# Mutating a minibinder against a MafI family immunity protein

The starting design is a 64-residue helical minibinder that lays its first two helices against the target, a MafI family immunity protein from Eubacteriales (the target sequence may be only one domain).

Target: MILIQEIEKTFPNIERFFTDQELYAFQHCSYHELELYDIGLGSLIETQLLQADKELMGTFAAYQIDQLQDMKRMILRLFWLHLQEREDTLF

Starting binder: SVISEFVSKLYELLKELSRFKGSPGYEEIREKYLEFIMKILDMLIQGASREELEEAFREFRESQ

Co-folded model of the target and the binder:
């Protein structure tokens, strides 16, 4: 639960990496396109969020998740799923 | 929803994994749990049905 709360706290910051048009494109991308985002968006998550957030990094370490590749891939995918749920639950 | 339901189950797996910390064989358990978590995330992204997700969880539990 604590790791997931720390991950979810990053989602507003991730949204700020996007213009509205880019976020719409990301939200509606295919599975194969999502893997392409691992390179660009994944790098931003690593450098701007993970390396800047001691509490998040410490929480991952408490779960023995110590590879930045695993952390950023989890965050990116959970963020994408979050966007699907937010759209589906509106009204 | 199927997504929110199974994301919650992934969170429960992470909580479960944290309880094994310090146990003999923890590294192997951690690797299997993380591999499974990534598999479920990929299945959710691909739109897997509830039945497919439930079967994957059943197979995981039987393998542990």

Helix 1 runs from target E85 and L81, past I4, to Y63. Helix 2 runs back from the target loop at Q64 and I65 toward R77, W80 and Y31. The structures here are models, and the effects on binding are predicted by scoring them rather than measured. Every mutation is in the binder, and each mutant is built on, and compared with, the best design so far.

## Helix 1 and the contact with target R77

L14H replaces a helix 1 leucine that rests against target I4 and Y63. The mutant scores far below the starting design, and no reliable bound arrangement emerges. Histidine is flat and polar, so it is probably a poor substitute in this greasy patch.

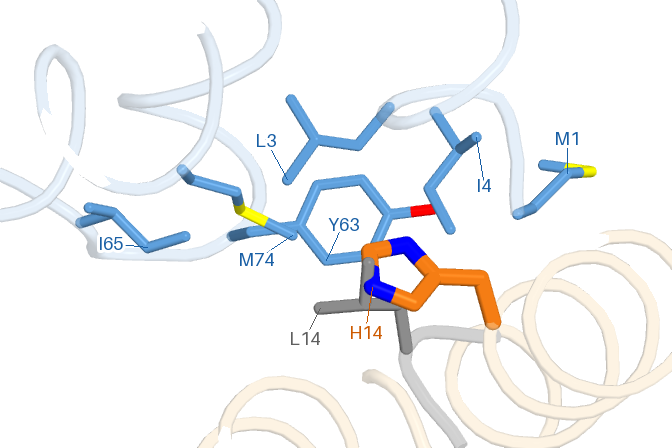
Binder L14H near target I4, Y63, I65 and M74, with the old side chain in gray, the new one in orange and target residues in blue. Throughout, dashed lines are the polar contacts of just the one model drawn; a bond that most other predictions lack is treated as absent in the text.

D42N removes the charge from a helix 2 aspartate that forms a salt bridge with target R77. Predicted binding is reduced. The asparagine leans against target Y31, but the bridge is gone. Since the two side chains are nearly the same size, charge is the likely difference.

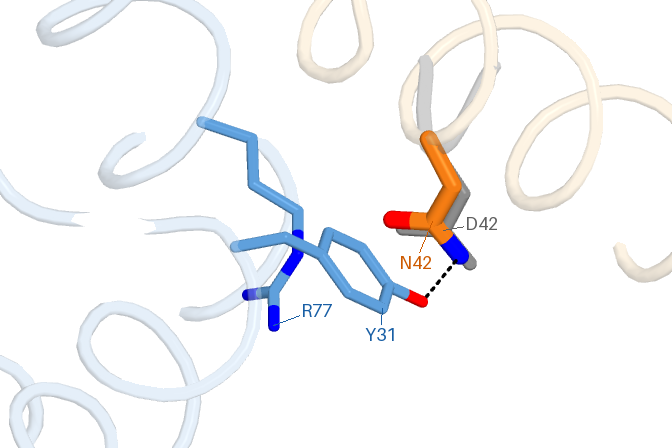
Binder D42N with target Y31 and R77.

I3E changes an isoleucine near the start of helix 1 that lies against target L81 and E85. The predicted effect is strongly negative, and the complex cannot be modelled with confidence. Glutamate would offer L81 less hydrophobic surface and could also repel E85.

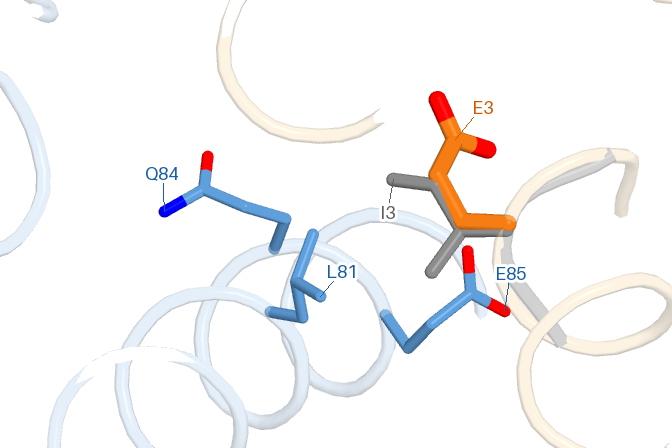
Binder I3E, laid onto the earlier design's pose, with target L81, Q84 and E85.

L14K puts lysine in place of the leucine touching target I4 and Y63. It scores far below the start, with the binder's placement uncertain. Lysine has a long carbon chain, but burying its charged tip is costly. Together with L14H, this suggests the site needs a nonpolar residue.

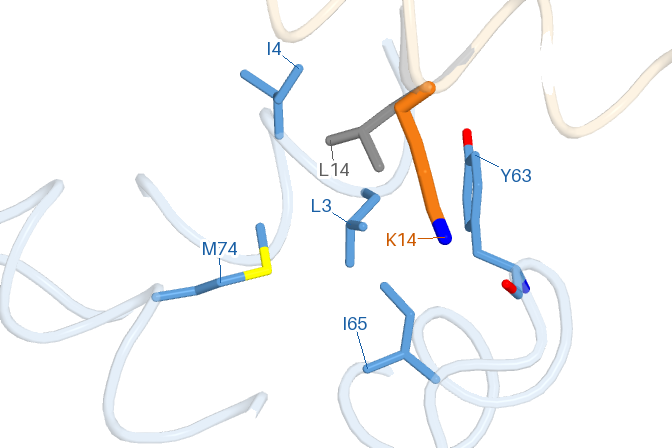
Binder L14K, laid onto the earlier design's pose, with target I4, Y63, I65 and M74.

## Along the target helix from R73 to E85

M38S shortens a helix 2 methionine that only grazes target R73, M74 and R77. Predicted binding is greatly reduced, and no convincing complex forms. Such light contacts do not explain the drop. Methionine may fill space between the chains or support the binder's own helix.

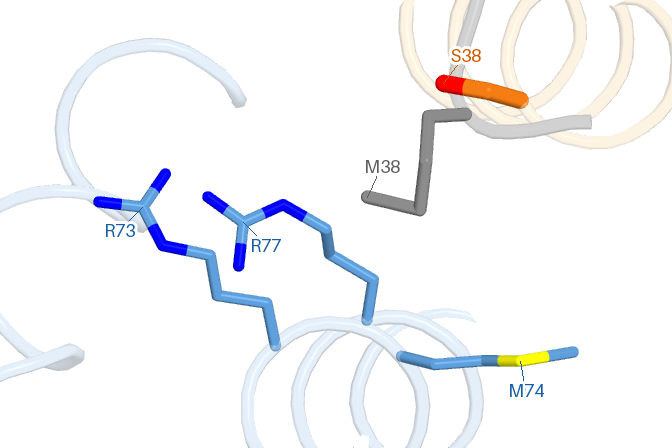
Binder M38S with target R73, M74 and R77.

I3M+L41F changes the isoleucine on target L81 and E85 along with a helix 2 leucine on target L78. The predicted effect is large and negative, leaving no dependable model of the interface. Both replacements are hydrophobic, so shape is a plausible problem, though the blame cannot be assigned to either one.

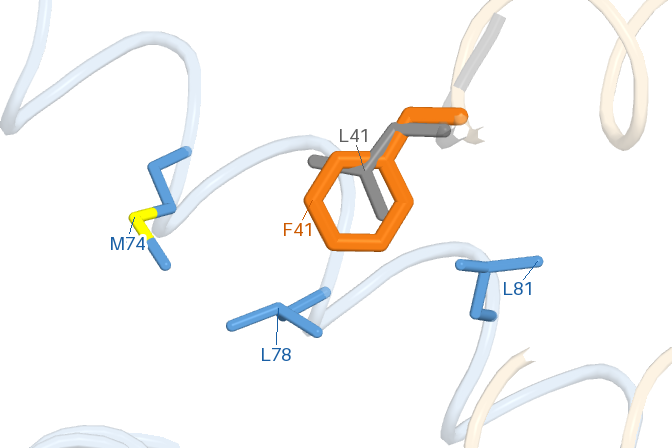
Binder L41F with target M74, L78 and L81.

L44W enlarges a helix 2 leucine that contacts target L81. This mutant scores far below the starting design and has no well-defined position on the target. The broad, rigid indole may simply not fit where leucine does.

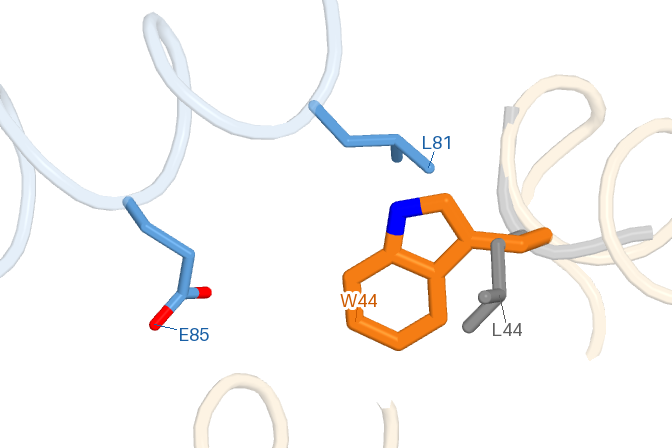
Binder L44W, laid onto the earlier design's pose, with target L81 and E85.

## Helix 2, between target Q64 and Y31

R30G removes an arginine side chain that lies along target Q64 and hydrogen-bonds to its backbone. Predicted binding is improved, and this becomes the best design so far. Glycine hardly reaches Q64, and binder K21 loses its hydrogen bond to the target A62 backbone, while binder M38 now packs against target R73.

The contacts alone do not account for the gain, and glycine usually weakens a helix. Perhaps removing the bulk lets helix 2 settle more comfortably against the target.

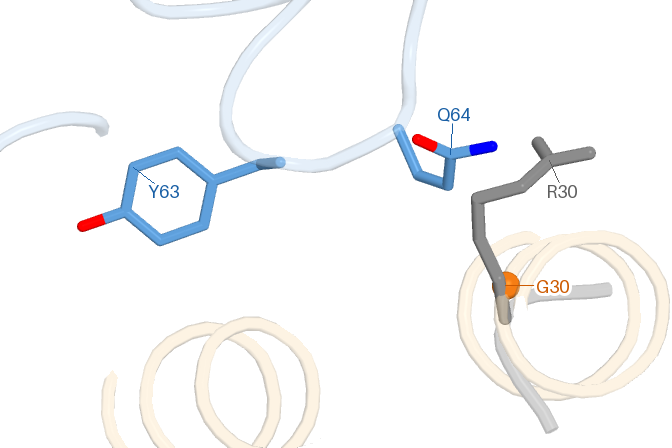
Binder R30G with target Y63 and Q64.

I45F changes a helix 2 isoleucine nestled among target Y31, L34, R77, W80 and L81. The mutant scores far below the R30G design, without a trustworthy bound model. A pocket enclosed on so many sides probably has little room for a phenyl ring.

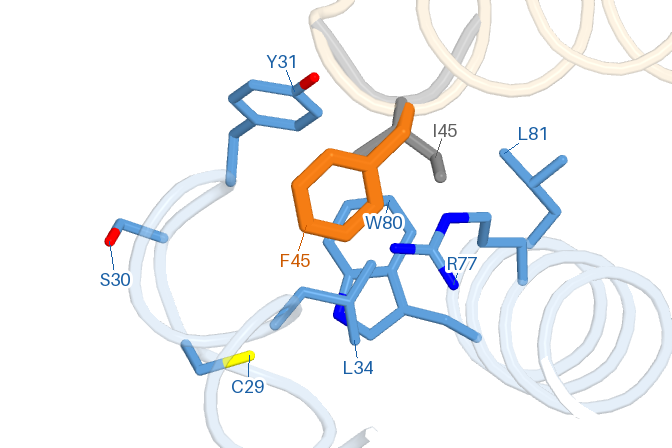
Binder I45F, laid onto the earlier design's pose, with target Y31, L34, R77, W80 and L81.

L34F replaces the binder's own L34, which at this stage touches target I65 and D70. The predicted effect is strongly positive, so the mutation is carried forward with R30G. Phenylalanine keeps those contacts and also reaches target M74, suggesting that it fills space leucine leaves open. Aromatic rings often pack well with methionine.

Elsewhere, binder Y11 gains packing with target I2 and Q5, and binder L41 with target R77, while a hydrogen bond from the binder S4 backbone to target E85 disappears. Some of the benefit may come from this wider adjustment.

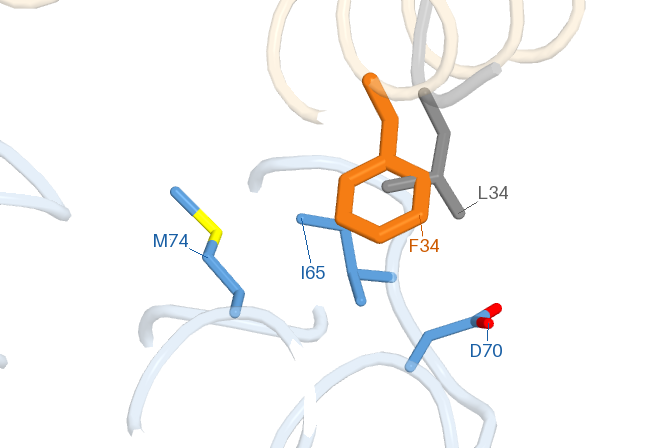
Binder L34F with target I65, D70 and M74.

## Polar side chains around the interface

Y26F removes the hydroxyl from a helix 2 tyrosine that rests on target Q64 and, in the current model, hydrogen-bonds to the target A62 backbone. Predicted binding is reduced. The ring still meets Q64, so the missing hydrogen bond is the likely cost.

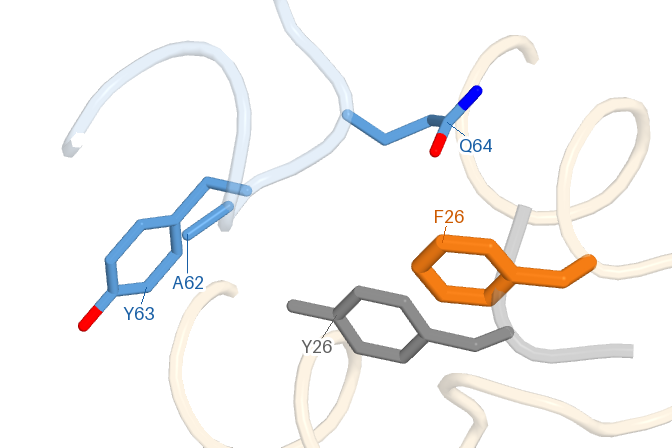
Binder Y26F with target A62, Y63 and Q64.

Y11H+Q46L alters both helices. Binder Y11 contacts target I2 and Q5, with a hydrogen bond to Q5, and binder Q46 sits against target Y31. Predicted binding is essentially unchanged, and the pair is not kept. Histidine touches target M1 and Q5 without that hydrogen bond, leucine stays on Y31, and binder D42 gains a hydrogen bond to Y31. Both positions may be tolerant, or a gain may offset a loss.

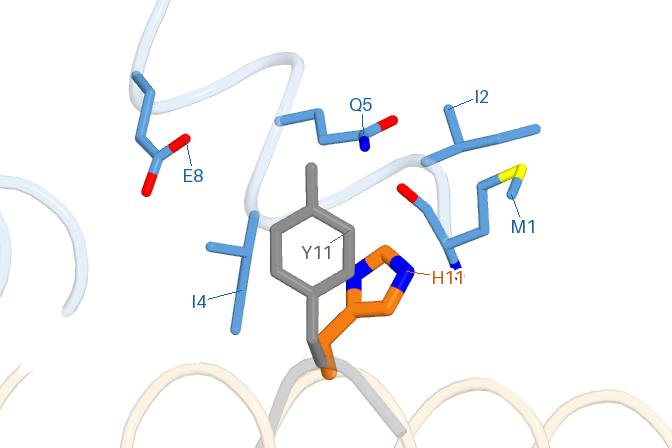
Binder Y11H with target M1, I2, I4, Q5 and E8.

E27R+Q46F replaces a helix 2 glutamate that just brushes target Q64, plus the glutamine on target Y31. It scores about level with the best design so far, which stays in place. Arginine packs against Q64, hydrogen-bonds to it and forms a salt bridge with target D66, while phenylalanine remains on Y31. The new polar contacts may gain little over interactions with water, though the two mutations cannot be separated here.

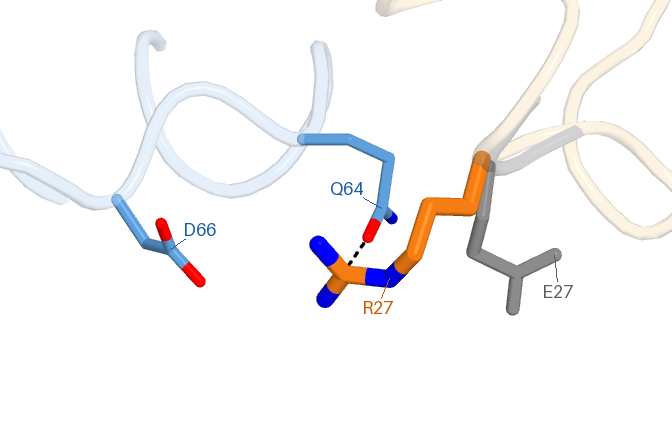
Binder E27R with target Q64 and D66.

## Around target L81 and R77

I3R replaces the isoleucine that now touches target L81, Q84 and E85. The mutant scores below the best design so far. Arginine lies against target W80 and L81, loses Q84 and E85, and makes no salt bridge with E85 despite their opposite charges. Across the substitutions tried here, a compact hydrophobic side chain seems the best fit.

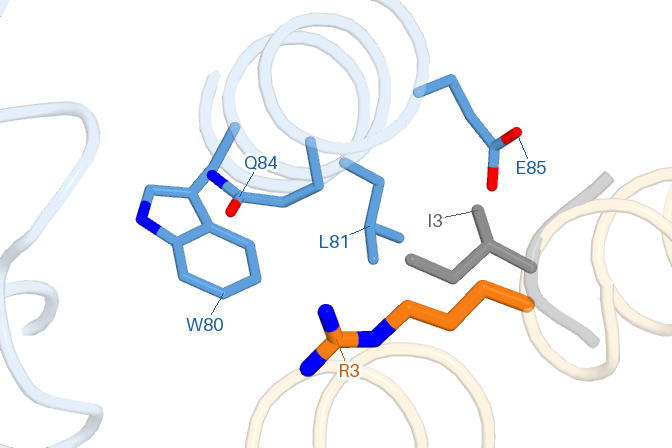
Binder I3R with target W80, L81, Q84 and E85.

M38D+D42E changes the methionine on target R73 and M74, and the aspartate that touches target Y31 and pairs with target R77. Predicted binding is sharply reduced, with no clear docking arrangement. Acids next to arginines look reasonable, but aspartate gives up methionine's nonpolar surface and glutamate changes the reach of the salt bridge. M38S makes position 38 a suspect, without clearing D42E.

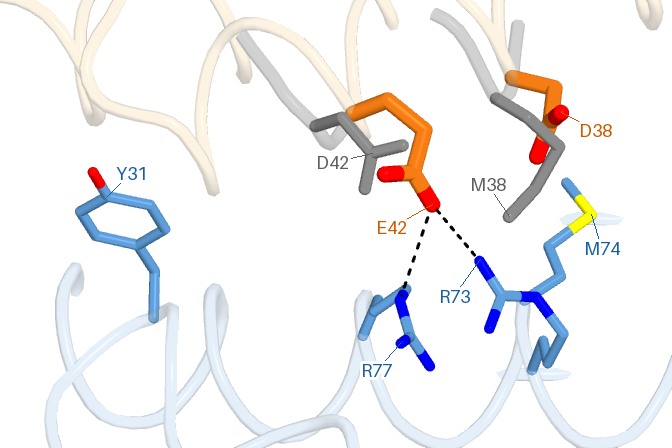
Binder M38D+D42E with target Y31, R73, M74 and R77.

I45E puts an acid in place of the isoleucine surrounded by target Y31, L34, R77, W80 and L81. The predicted effect is strongly negative, and the bound state is uncertain. Even with R77 nearby, burying a carboxylate among these mostly nonpolar neighbors is probably too costly. With I45F, this points to a pocket selective for both size and chemistry.

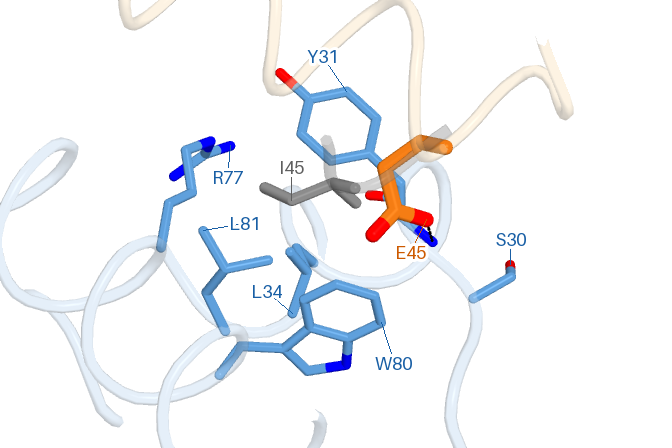
Binder I45E with target Y31, L34, R77, W80 and L81.

## The target's N-terminal segment and Y63

K15S+G30I shortens a helix 1 lysine that contacts target I2 and adds a branched side chain at the glycine that skims target Q64. It scores far below the best design so far. Serine makes no lasting contact, and isoleucine presses against target Y63. Binder Y11 gains a hydrogen bond to target E8, but binder Y26 loses both its bond to the target A62 backbone and its packing on Q64. Bulk at position 30 may displace Y26, which would fit the R30G result, although K15S could also contribute.

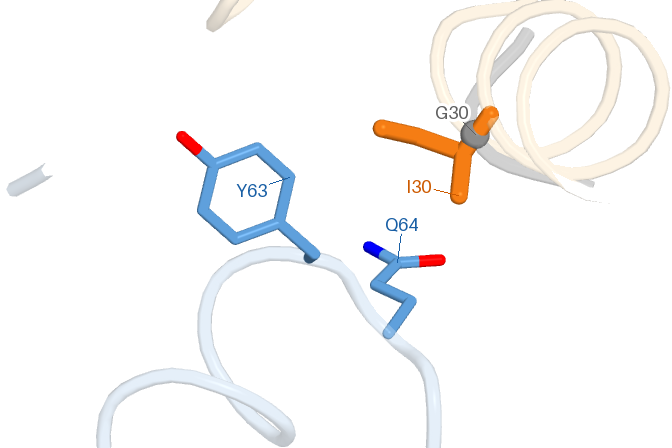
Binder G30I with target Y63 and Q64.

V7I+S18I enlarges two helix 1 residues with only faint contacts: valine near target I4 and E8, and serine, by now loose against target Y63. Predicted binding is improved, and both mutations are kept. Binder I7 still touches lightly, though it now also reaches target L78 and L81, while binder I18 packs against target A62 and Y63. Added hydrophobic coverage is the likely reason. The change in contacts is clearer at position 18, but neither mutation is tested alone.

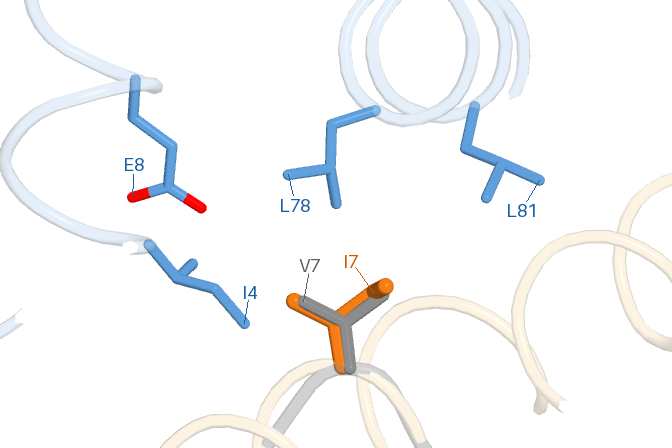
Binder V7I with target I4, E8, L78 and L81.

## The resulting design and what the target wants

The best design overall is V7I+S18I+R30G+L34F. It scores far above the start, and its interface is predicted with confidence.

Final binder: SVISEFISKLYELLKELIRFKGSPGYEEIGEKYFEFIMKILDMLIQGASREELEEAFREFRESQ

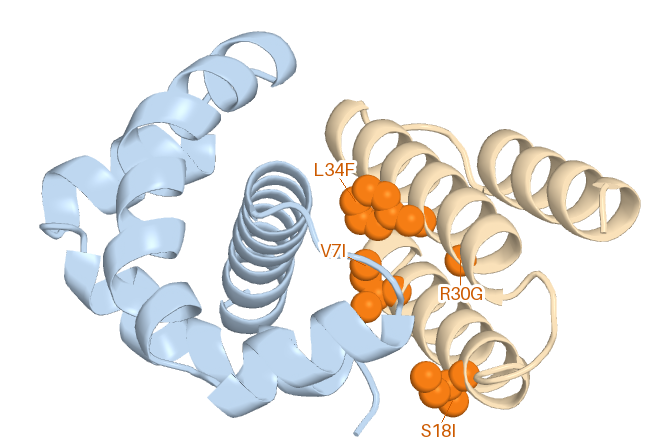
The final complex, with the target in pale blue, the binder in pale orange and side chains that differ from the start as orange spheres.

The predictions favor a binder with well-fitted hydrophobic side chains on both helices. On helix 1, that means I3 against target L81 and L14 against target I4 and Y63, with I7 and I18 favored as a pair. On helix 2, it means M38 by target R73 and M74, L44 on target L81, and I45 in the pocket by target Y31 and W80. Binder L41 on target L78 probably belongs here too, though it is changed only in combination. Position 34 has room for an aromatic ring reaching target M74, while position 30 does best with glycine among the residues tried.

The polar contacts the predictions favor keeping are binder D42 with target R77 and the binder Y26 hydroxyl with the target loop backbone. Positions 11, 27 and 46 look more forgiving, on the evidence of paired mutations. The changes to avoid are polar or charged residues at binder positions 3, 14, 38 and 45, large rings at 44 and 45, and probably bulk at 30.